Biochemist: The target is an HTH cro/C1-type domain-containing protein from Cyanophyceae, with this sequence: MILFKYPLSGIDLLRALMDELSLKQKDLVPIFKTESIVSAILNGQRKFTVEHIEKLADFFHISPAAFFS

The starting design is an 81-residue minibinder: HSEEIKRLKLLLREAEAQFQQTQQNIKEAKAELDKVGDDDDGEAERKKYKRLIKIYKVVAKMYYKMIQELKKELKAAEAAQ

Structure prediction before any mutation:
């Protein structure tokens, strides 16, 4: 398990994309299952899984590489 | 030490490649947006490319930050060698 080592992290990218696209936590439930899990990920209490990264990449139409730190 | 420098150089090369690709994606999305008419028939396609450009700009900014941090770490690692 690799923790992010740089200020640019997958969580920071997700927050920036949510802000730019005006997405709310409920909009990410299809990816993360519940708003509680979304909140925990955004607060740094849980990490992205590979499945999360694949779904995020598909949702935003970008390379999964963007979410690896 | 030497392995850390090699790893940082590879990460930097990858980040730079991703930044360049993202800048190209922005250029291409802007070109496609310019081709779409201003009439009602093109509204959905204009929204598609505008959204993609917003996404790519966020991604490019994040890769740019990553590149600056990797350069800083690489410089520090080389100085400590």
């Amino acid at each position: 398990m690799i923790l992010f080592k740089y200020p640019l992290s997958g969580i920071d990218l997700l927050r920036a994309l949510m802000d730019e696209l005006s997405l709310k936590q409920k909009d990410l439930v299809p990816i993360f299952k519940t708003e509680s899990i979304v909140s925990a990920i955004l607060n740094g209490q849980r990490k992205f899984t590979v499945e999360h990264i694949e779904k995020l990449a598909d949702f935003f139409h970008i390379s999964p590489a963007a979410f690896f730190s | 030490h030497s392995e850390e420098i090699k790893r940082l150089k590879l990460l930097l090369r990858e980040a730079e490649a991703q930044f360049q690709q993202t800048q190209q994606n922005i250029k291409e999305a802007k070109a496609e947006l310019d081709k779409v008419g201003d009439d009602d028939d093109g509204e959905a396609e204009r929204k598609k490319y505008k959204r993609l450009i917003k996404i790519y700009k966020v991604v490019a900014k994040m890769y740019y930050k990553m590149i600056q941090e990797l350069k800083k770490e690489l410089k520090a690692a080389e100085a400590a060698q």

How does it sit on the target?

Structural biologist: It leans on its second helix. Binder Ile55, Val58 and Val59 cover a hydrophobic patch that includes target Leu17, Leu21, Phe60 and Ile62. Farther along, binder Met62, Met66 and Leu70 meet the target loop carrying Tyr6 and Leu8. All the structures and binding changes we discuss are computed, not measured.

Biochemist: Binder Lys54 rests against target Glu20 and Leu21. Is binding lost with Lys54Gln?

Structural biologist: Yes, predicted binding declines. Glutamine keeps the contact with Leu21 but loses Glu20, whose negative charge probably suits lysine better. The starting design remains our template, the best design so far, on which each mutant is built.

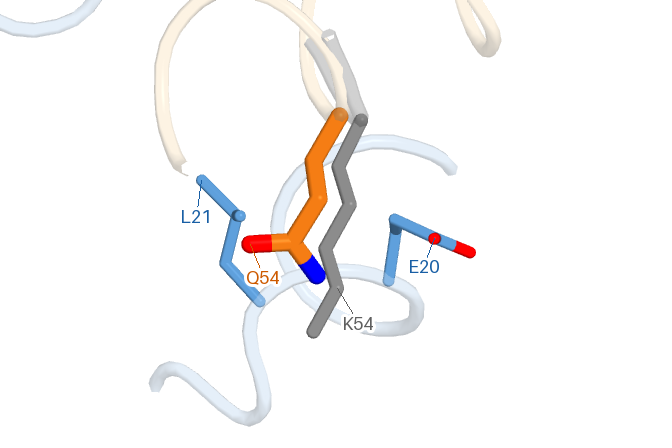
Lys54Gln beside target Glu20 and Leu21, with the old side chain gray, the new one orange and target residues blue. Only one of the repeated predictions is pictured each time, with dashes for its possible hydrogen bonds; a bond that most other predictions lack is treated as absent in the text.

Biochemist: At the same position, would Lys54Asn bind more weakly than the template, or more strongly?

Structural biologist: Much more weakly, by prediction. No reliable arrangement of the complex emerges, so I can only suggest that lysine's reach and charge both matter.

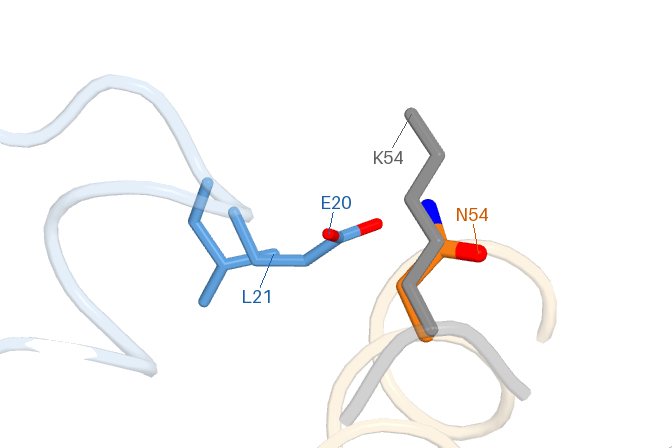
Lys54Asn beside target Glu20 and Leu21.

Biochemist: Arg7, in the binder's first helix, makes no consistent target contact. Which way does binding move with Arg7Glu?

Structural biologist: No real shift is predicted. Glutamate only grazes target Ile2, so this position seems too peripheral for its charge to count.

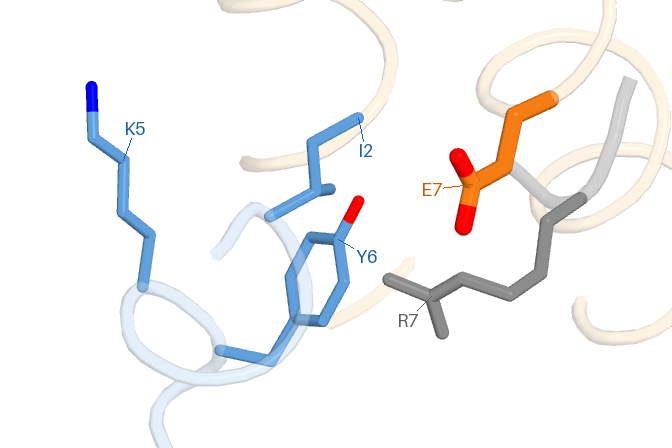
Arg7Glu with target Ile2, Lys5 and Tyr6.

Biochemist: Binder Met62 lies against target Leu8 and Leu13. Does Met62Tyr cost binding?

Structural biologist: No, a large gain is predicted. Tyrosine keeps both leucine contacts, adds target Ser9, and hydrogen-bonds to target Ser69 and the backbone of Leu8 and Ser9. Its ring probably fills the space better while its hydroxyl engages nearby polar groups. This mutant becomes the template.

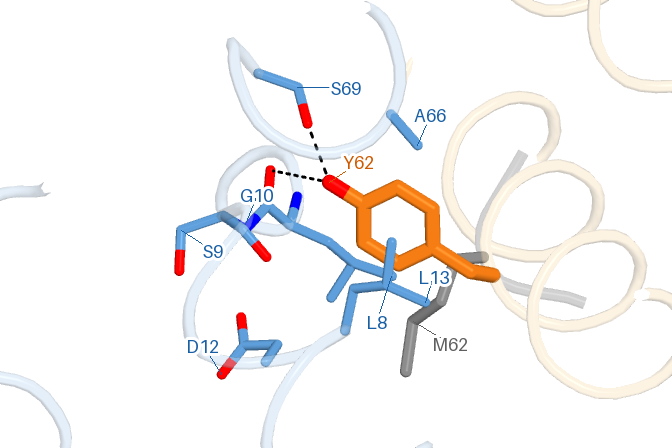
Met62Tyr among target Leu8, Ser9, Leu13 and Ser69.

Biochemist: Binder Met66 also touches target Leu8. Would Met66Ile be weaker or stronger?

Structural biologist: Probably neither; predicted binding is roughly equal. Isoleucine meets target Tyr6 as well as Leu8, while binder Leu11 and Leu70 pick up Tyr6 and binder Glu69 reaches target Pro7. It seems an adequate hydrophobic substitute, but the added contacts bring no clear benefit.

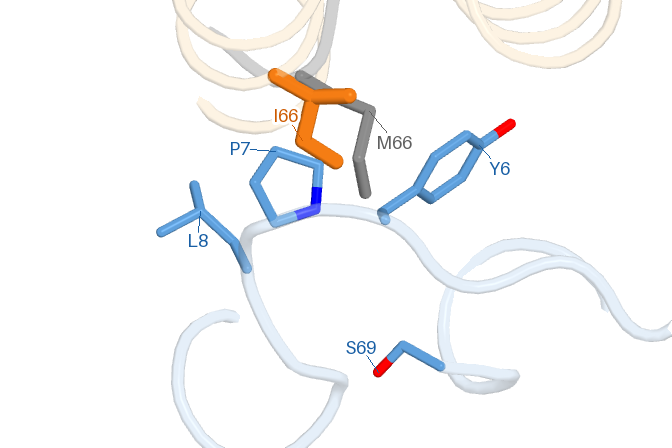
Met66Ile with target Tyr6, Pro7 and Leu8.

Biochemist: And in which direction does binding go when Met66Ala replaces that methionine?

Structural biologist: Downward, in the prediction. Alanine scarcely reaches target Pro7 and Leu8, and binder Tyr63 loses its hydrogen bond to the backbone of target Ala66. A methyl group is probably too small to support the loop.

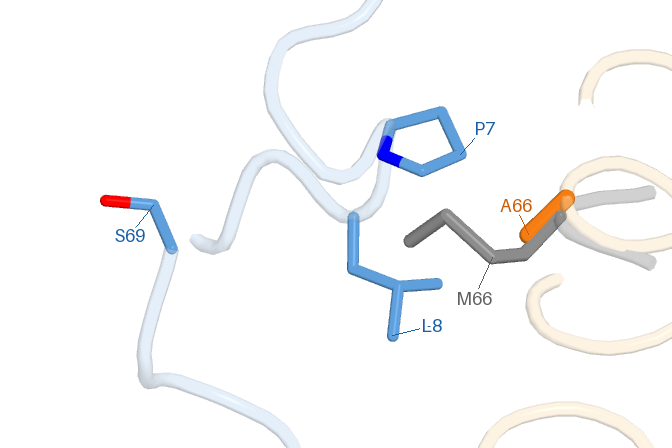
Met66Ala with target Pro7, Leu8 and Ser69.

Biochemist: Binder Asp34, in the first helix, has no stable partner on the target. Is binding lost with Asp34Arg?

Structural biologist: No, it is predicted to be preserved. Arginine finds no partner either, which likely explains the tolerance. Elsewhere, binder Arg51 meets target Leu21, and binder Glu69 and Leu70 meet target Pro7, without evident advantage.

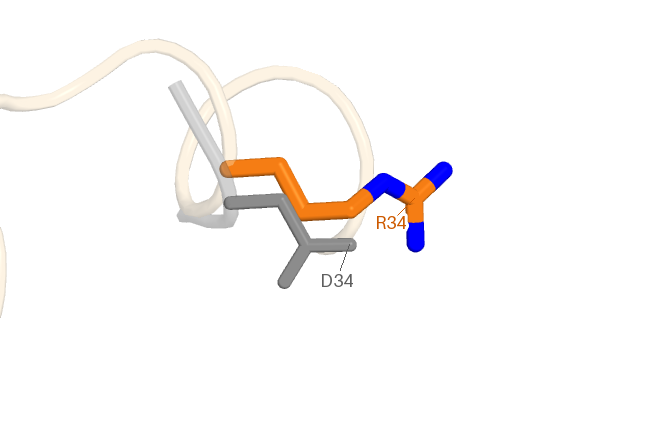
Asp34Arg, with no target residue near enough to be drawn.

Biochemist: Back to binder Met66, against target Leu8. Would Met66Trp weaken or strengthen binding?

Structural biologist: It is expected to weaken it greatly. Despite its size, tryptophan only brushes target Leu8 and Ser69. The rigid double ring presumably cannot settle where methionine fits.

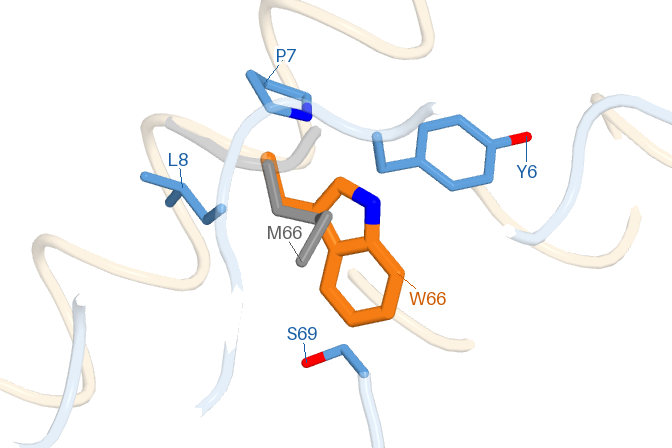
Met66Trp with target Tyr6, Pro7, Leu8 and Ser69.

Biochemist: Binder Lys65 leans on target Leu8 too. Which direction for Lys65Arg?

Structural biologist: Neither, as modelled. Arginine keeps the charge but makes only glancing contact with Leu8. Binder Arg7 gains target Phe4, and binder Leu11 gains target Phe4 and Tyr6, yet the template keeps its place.

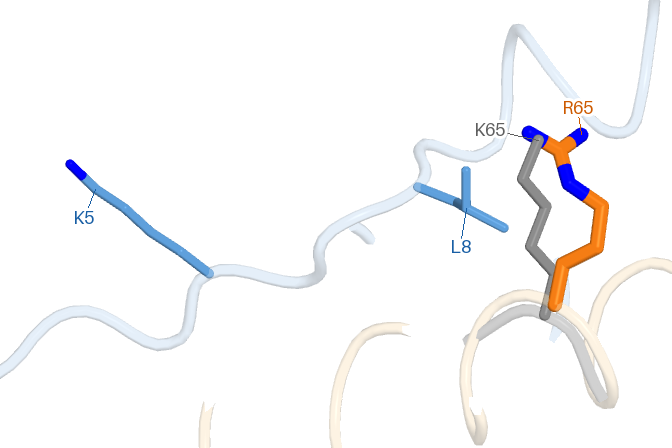
Lys65Arg beside target Lys5 and Leu8.

Biochemist: Binder Tyr62 has its hydrogen bonds and sits against target Leu8, Ser9 and Leu13. Does binding suffer with Tyr62Val?

Structural biologist: Yes, predicted binding falls sharply, and the binder cannot be placed with confidence. Valine is probably too short to fill the site, and it has no hydroxyl to offer.

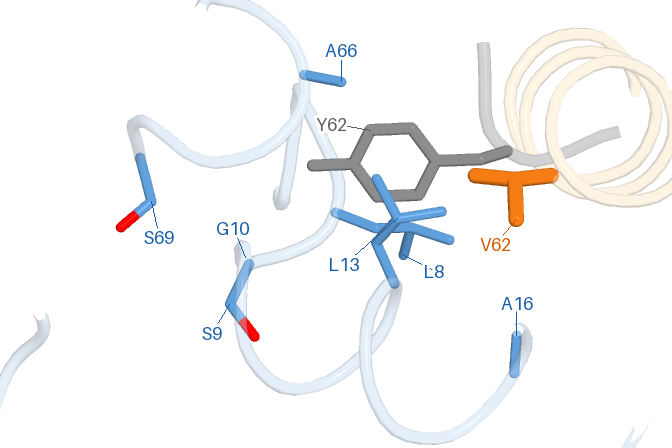
Tyr62Val among target Leu8, Ser9, Leu13 and Ser69.

Biochemist: Replacing that same tyrosine, would Tyr62Trp bind more weakly or more strongly?

Structural biologist: About equally, the prediction suggests. Tryptophan contacts target Leu8, Leu13 and Ala66 without tyrosine's hydrogen bonds. That implies aromatic bulk supplies much of the benefit, or that the larger ring makes up for the missing bonds. Tyrosine stays in the template.

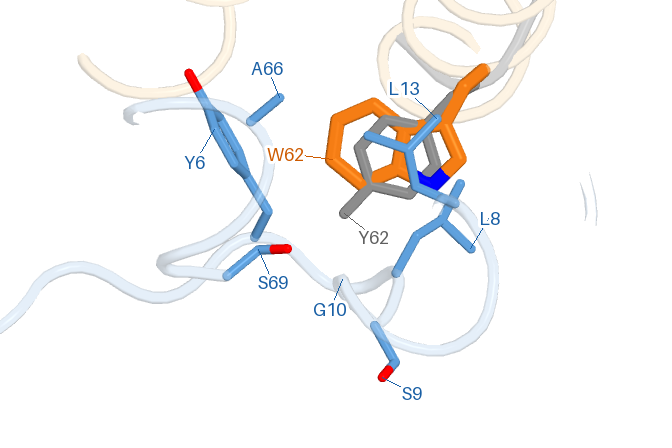
Tyr62Trp among target Leu8, Leu13 and Ala66.

Biochemist: Lys65Asp reverses the charge of the binder lysine that touches target Leu8. Which way does binding go?

Structural biologist: Computed binding stays about level. Aspartate hardly meets Leu8, suggesting that neither this contact nor the positive charge contributes much.

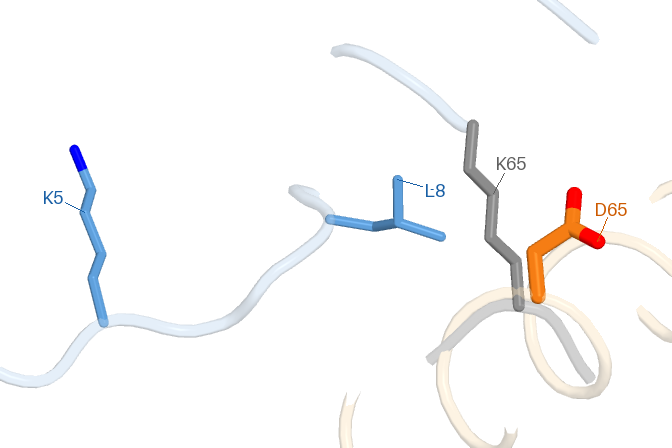
Lys65Asp beside target Lys5 and Leu8.

Biochemist: In the template carrying Tyr62, binder Lys54 rests on target Leu21. Is binding lost with Lys54Asn here?

Structural biologist: Yes, it is predicted to decline. Asparagine touches target Glu20 but gives up Leu21. As with glutamine, a shorter, neutral side chain seems a poor substitute for lysine, which can offer a hydrocarbon stem to the leucine and a positive charge near the glutamate.

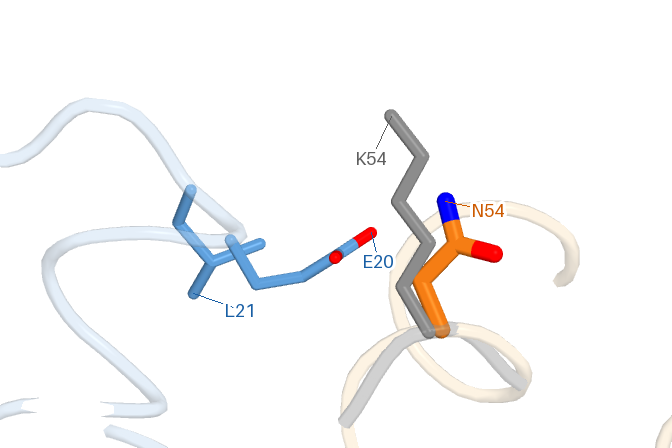
Lys54Asn with target Glu20 and Leu21.

Biochemist: Binder Glu69 just skims target Lys5. Would Glu69Ser be weaker or stronger?

Structural biologist: Probably neither, going by the prediction. The serine contacts target Pro7, binder Arg51 gains target Leu21, and binder Tyr63 loses its hydrogen bond to the backbone of target Ala66. Any attraction between the glutamate and Lys5 appears dispensable.

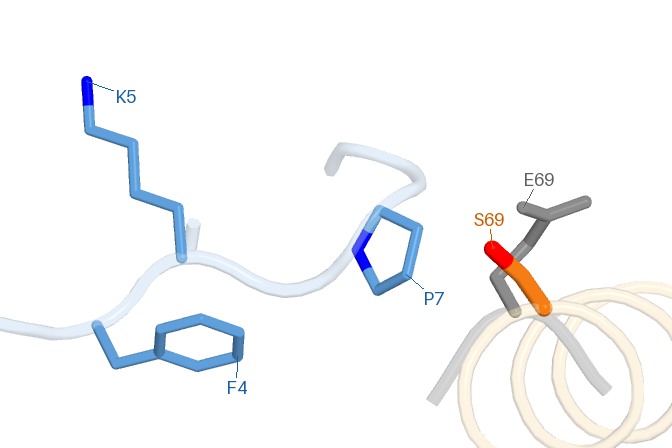
Glu69Ser with target Phe4, Lys5 and Pro7.

Biochemist: In the template, binder Arg51 hydrogen-bonds to the backbone of target Phe59. What is the direction of any change with Arg51Glu?

Structural biologist: Downward: modelled binding deteriorates. Glutamate cannot donate that bond and only grazes target Leu21. Its charge may also be unwelcome near target Glu20. New contacts from binder Arg7 to target Phe4, and from binder Leu11 and Met66 to target Tyr6, do not compensate.

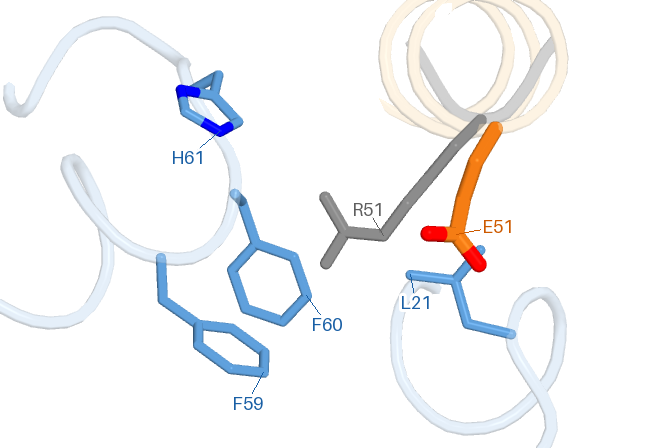
Arg51Glu with target Leu21, Phe59, Phe60 and His61.

Biochemist: Returning to binder Lys65 and its contact with target Leu8, does Lys65Leu cost binding?

Structural biologist: No, predicted binding holds. Leucine makes only faint contact with Leu8. With positive, negative and hydrophobic replacements all tolerated, this position probably lies on the rim of the interface.

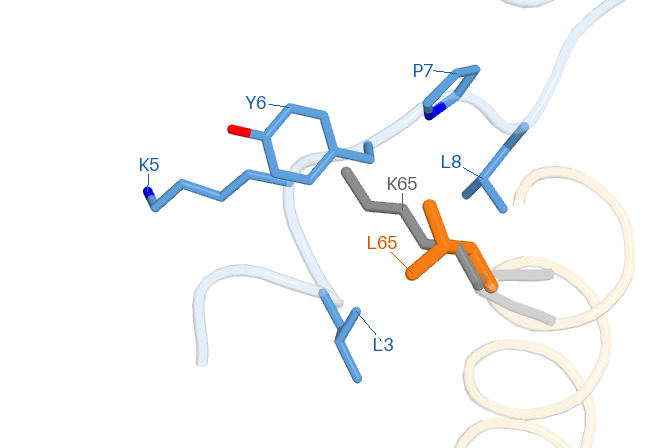
Lys65Leu with target Lys5, Tyr6, Pro7 and Leu8.

Biochemist: Binder Val59 sits against target Ile62. Would Val59Ile bind more weakly or more strongly?

Structural biologist: Far more weakly, according to the prediction. Isoleucine still meets target Ile62, and the binder even gains contacts with target Tyr6 and Pro7. Binder Tyr63 loses its bond to target Ala66, but Glu69Ser tolerates that same loss, so the contacts don't explain the drop. Perhaps the extra carbon crowds an already snug fit.

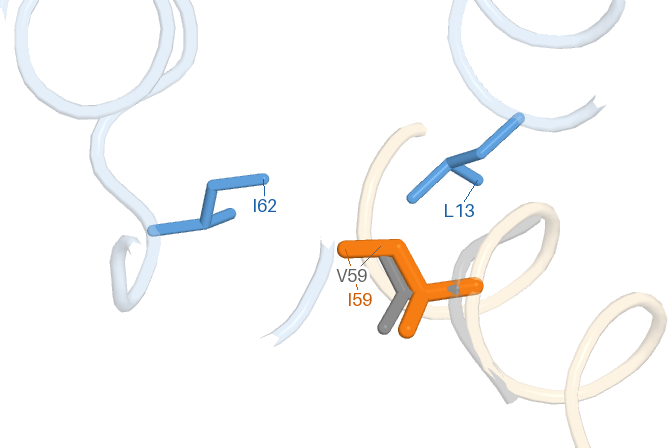
Val59Ile beside target Leu13 and Ile62.

Biochemist: Met66Asn puts a polar side chain where the binder's methionine meets target Leu8. Which way does binding move?

Structural biologist: Upward: predicted binding improves, and this mutant becomes the template. Asparagine lies against target Tyr6 and Leu8 and hydrogen-bonds to the Leu8 backbone. The binder's first helix also engages Tyr6, through contact with Leu11 and hydrogen bonds from Glu14 and the Ala15 backbone, although binder Tyr62 loses its bond to the target Ser9 backbone. A compact amide probably suits this spot because it can pair with the loop's main chain, which alanine and isoleucine side chains cannot do.

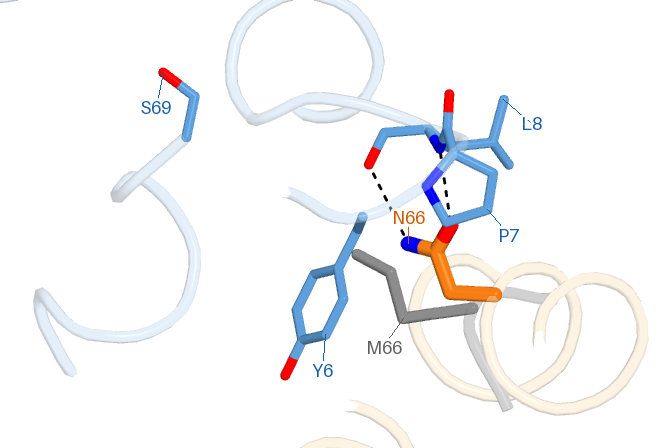
Met66Asn with target Tyr6, Pro7, Leu8 and Ser69.

Biochemist: Which design comes out best overall?

Structural biologist: Met62Tyr + Met66Asn, which has a confidently modelled interface and is predicted to bind far better than the starting design. Its sequence is: HSEEIKRLKLLLREAEAQFQQTQQNIKEAKAELDKVGDDDDGEAERKKYKRLIKIYKVVAKYYYKNIQELKKELKAAEAAQ

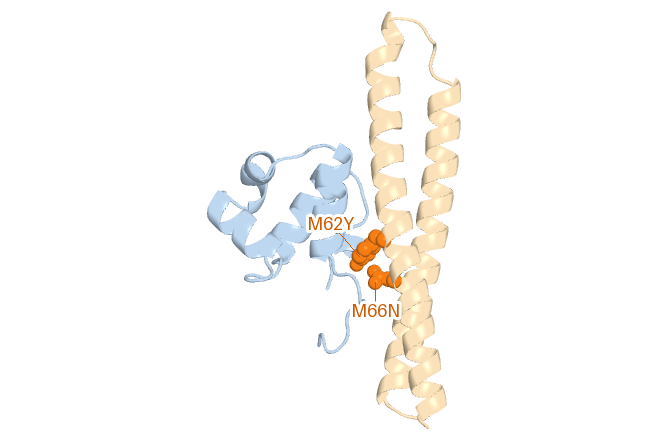
The whole final complex, with the target pale blue, the binder pale orange and the Met62Tyr + Met66Asn side chains as orange spheres.

Biochemist: So what does this target want from a binder?

Structural biologist: The predictions favor a helix that covers the hydrophobic patch and hydrogen-bonds to the adjoining loop. On the patch, binder Ile55 and Val58 meet target Leu17 and its neighbors, while binder Tyr56 and Val59 meet target Ile62. Of those four, only position 59 is varied, and valine is strongly preferred to isoleucine. At the patch's edge, the long, positive side chains of binder Arg51 and Lys54 are favored.

Along the loop, the predictions favor a large aromatic at binder position 62, tyrosine or tryptophan, and asparagine at 66 to reach the target Leu8 backbone, with both binder helices enclosing target Tyr6. Binder positions 7, 34, 65 and 69 tolerate the mutations tried but gain nothing clear from them.

The choices to avoid, as modelled, are glutamate at binder position 51, neutral amides at 54, extra bulk at 59, a side chain as small as valine at 62, and either tiny alanine or bulky tryptophan at 66.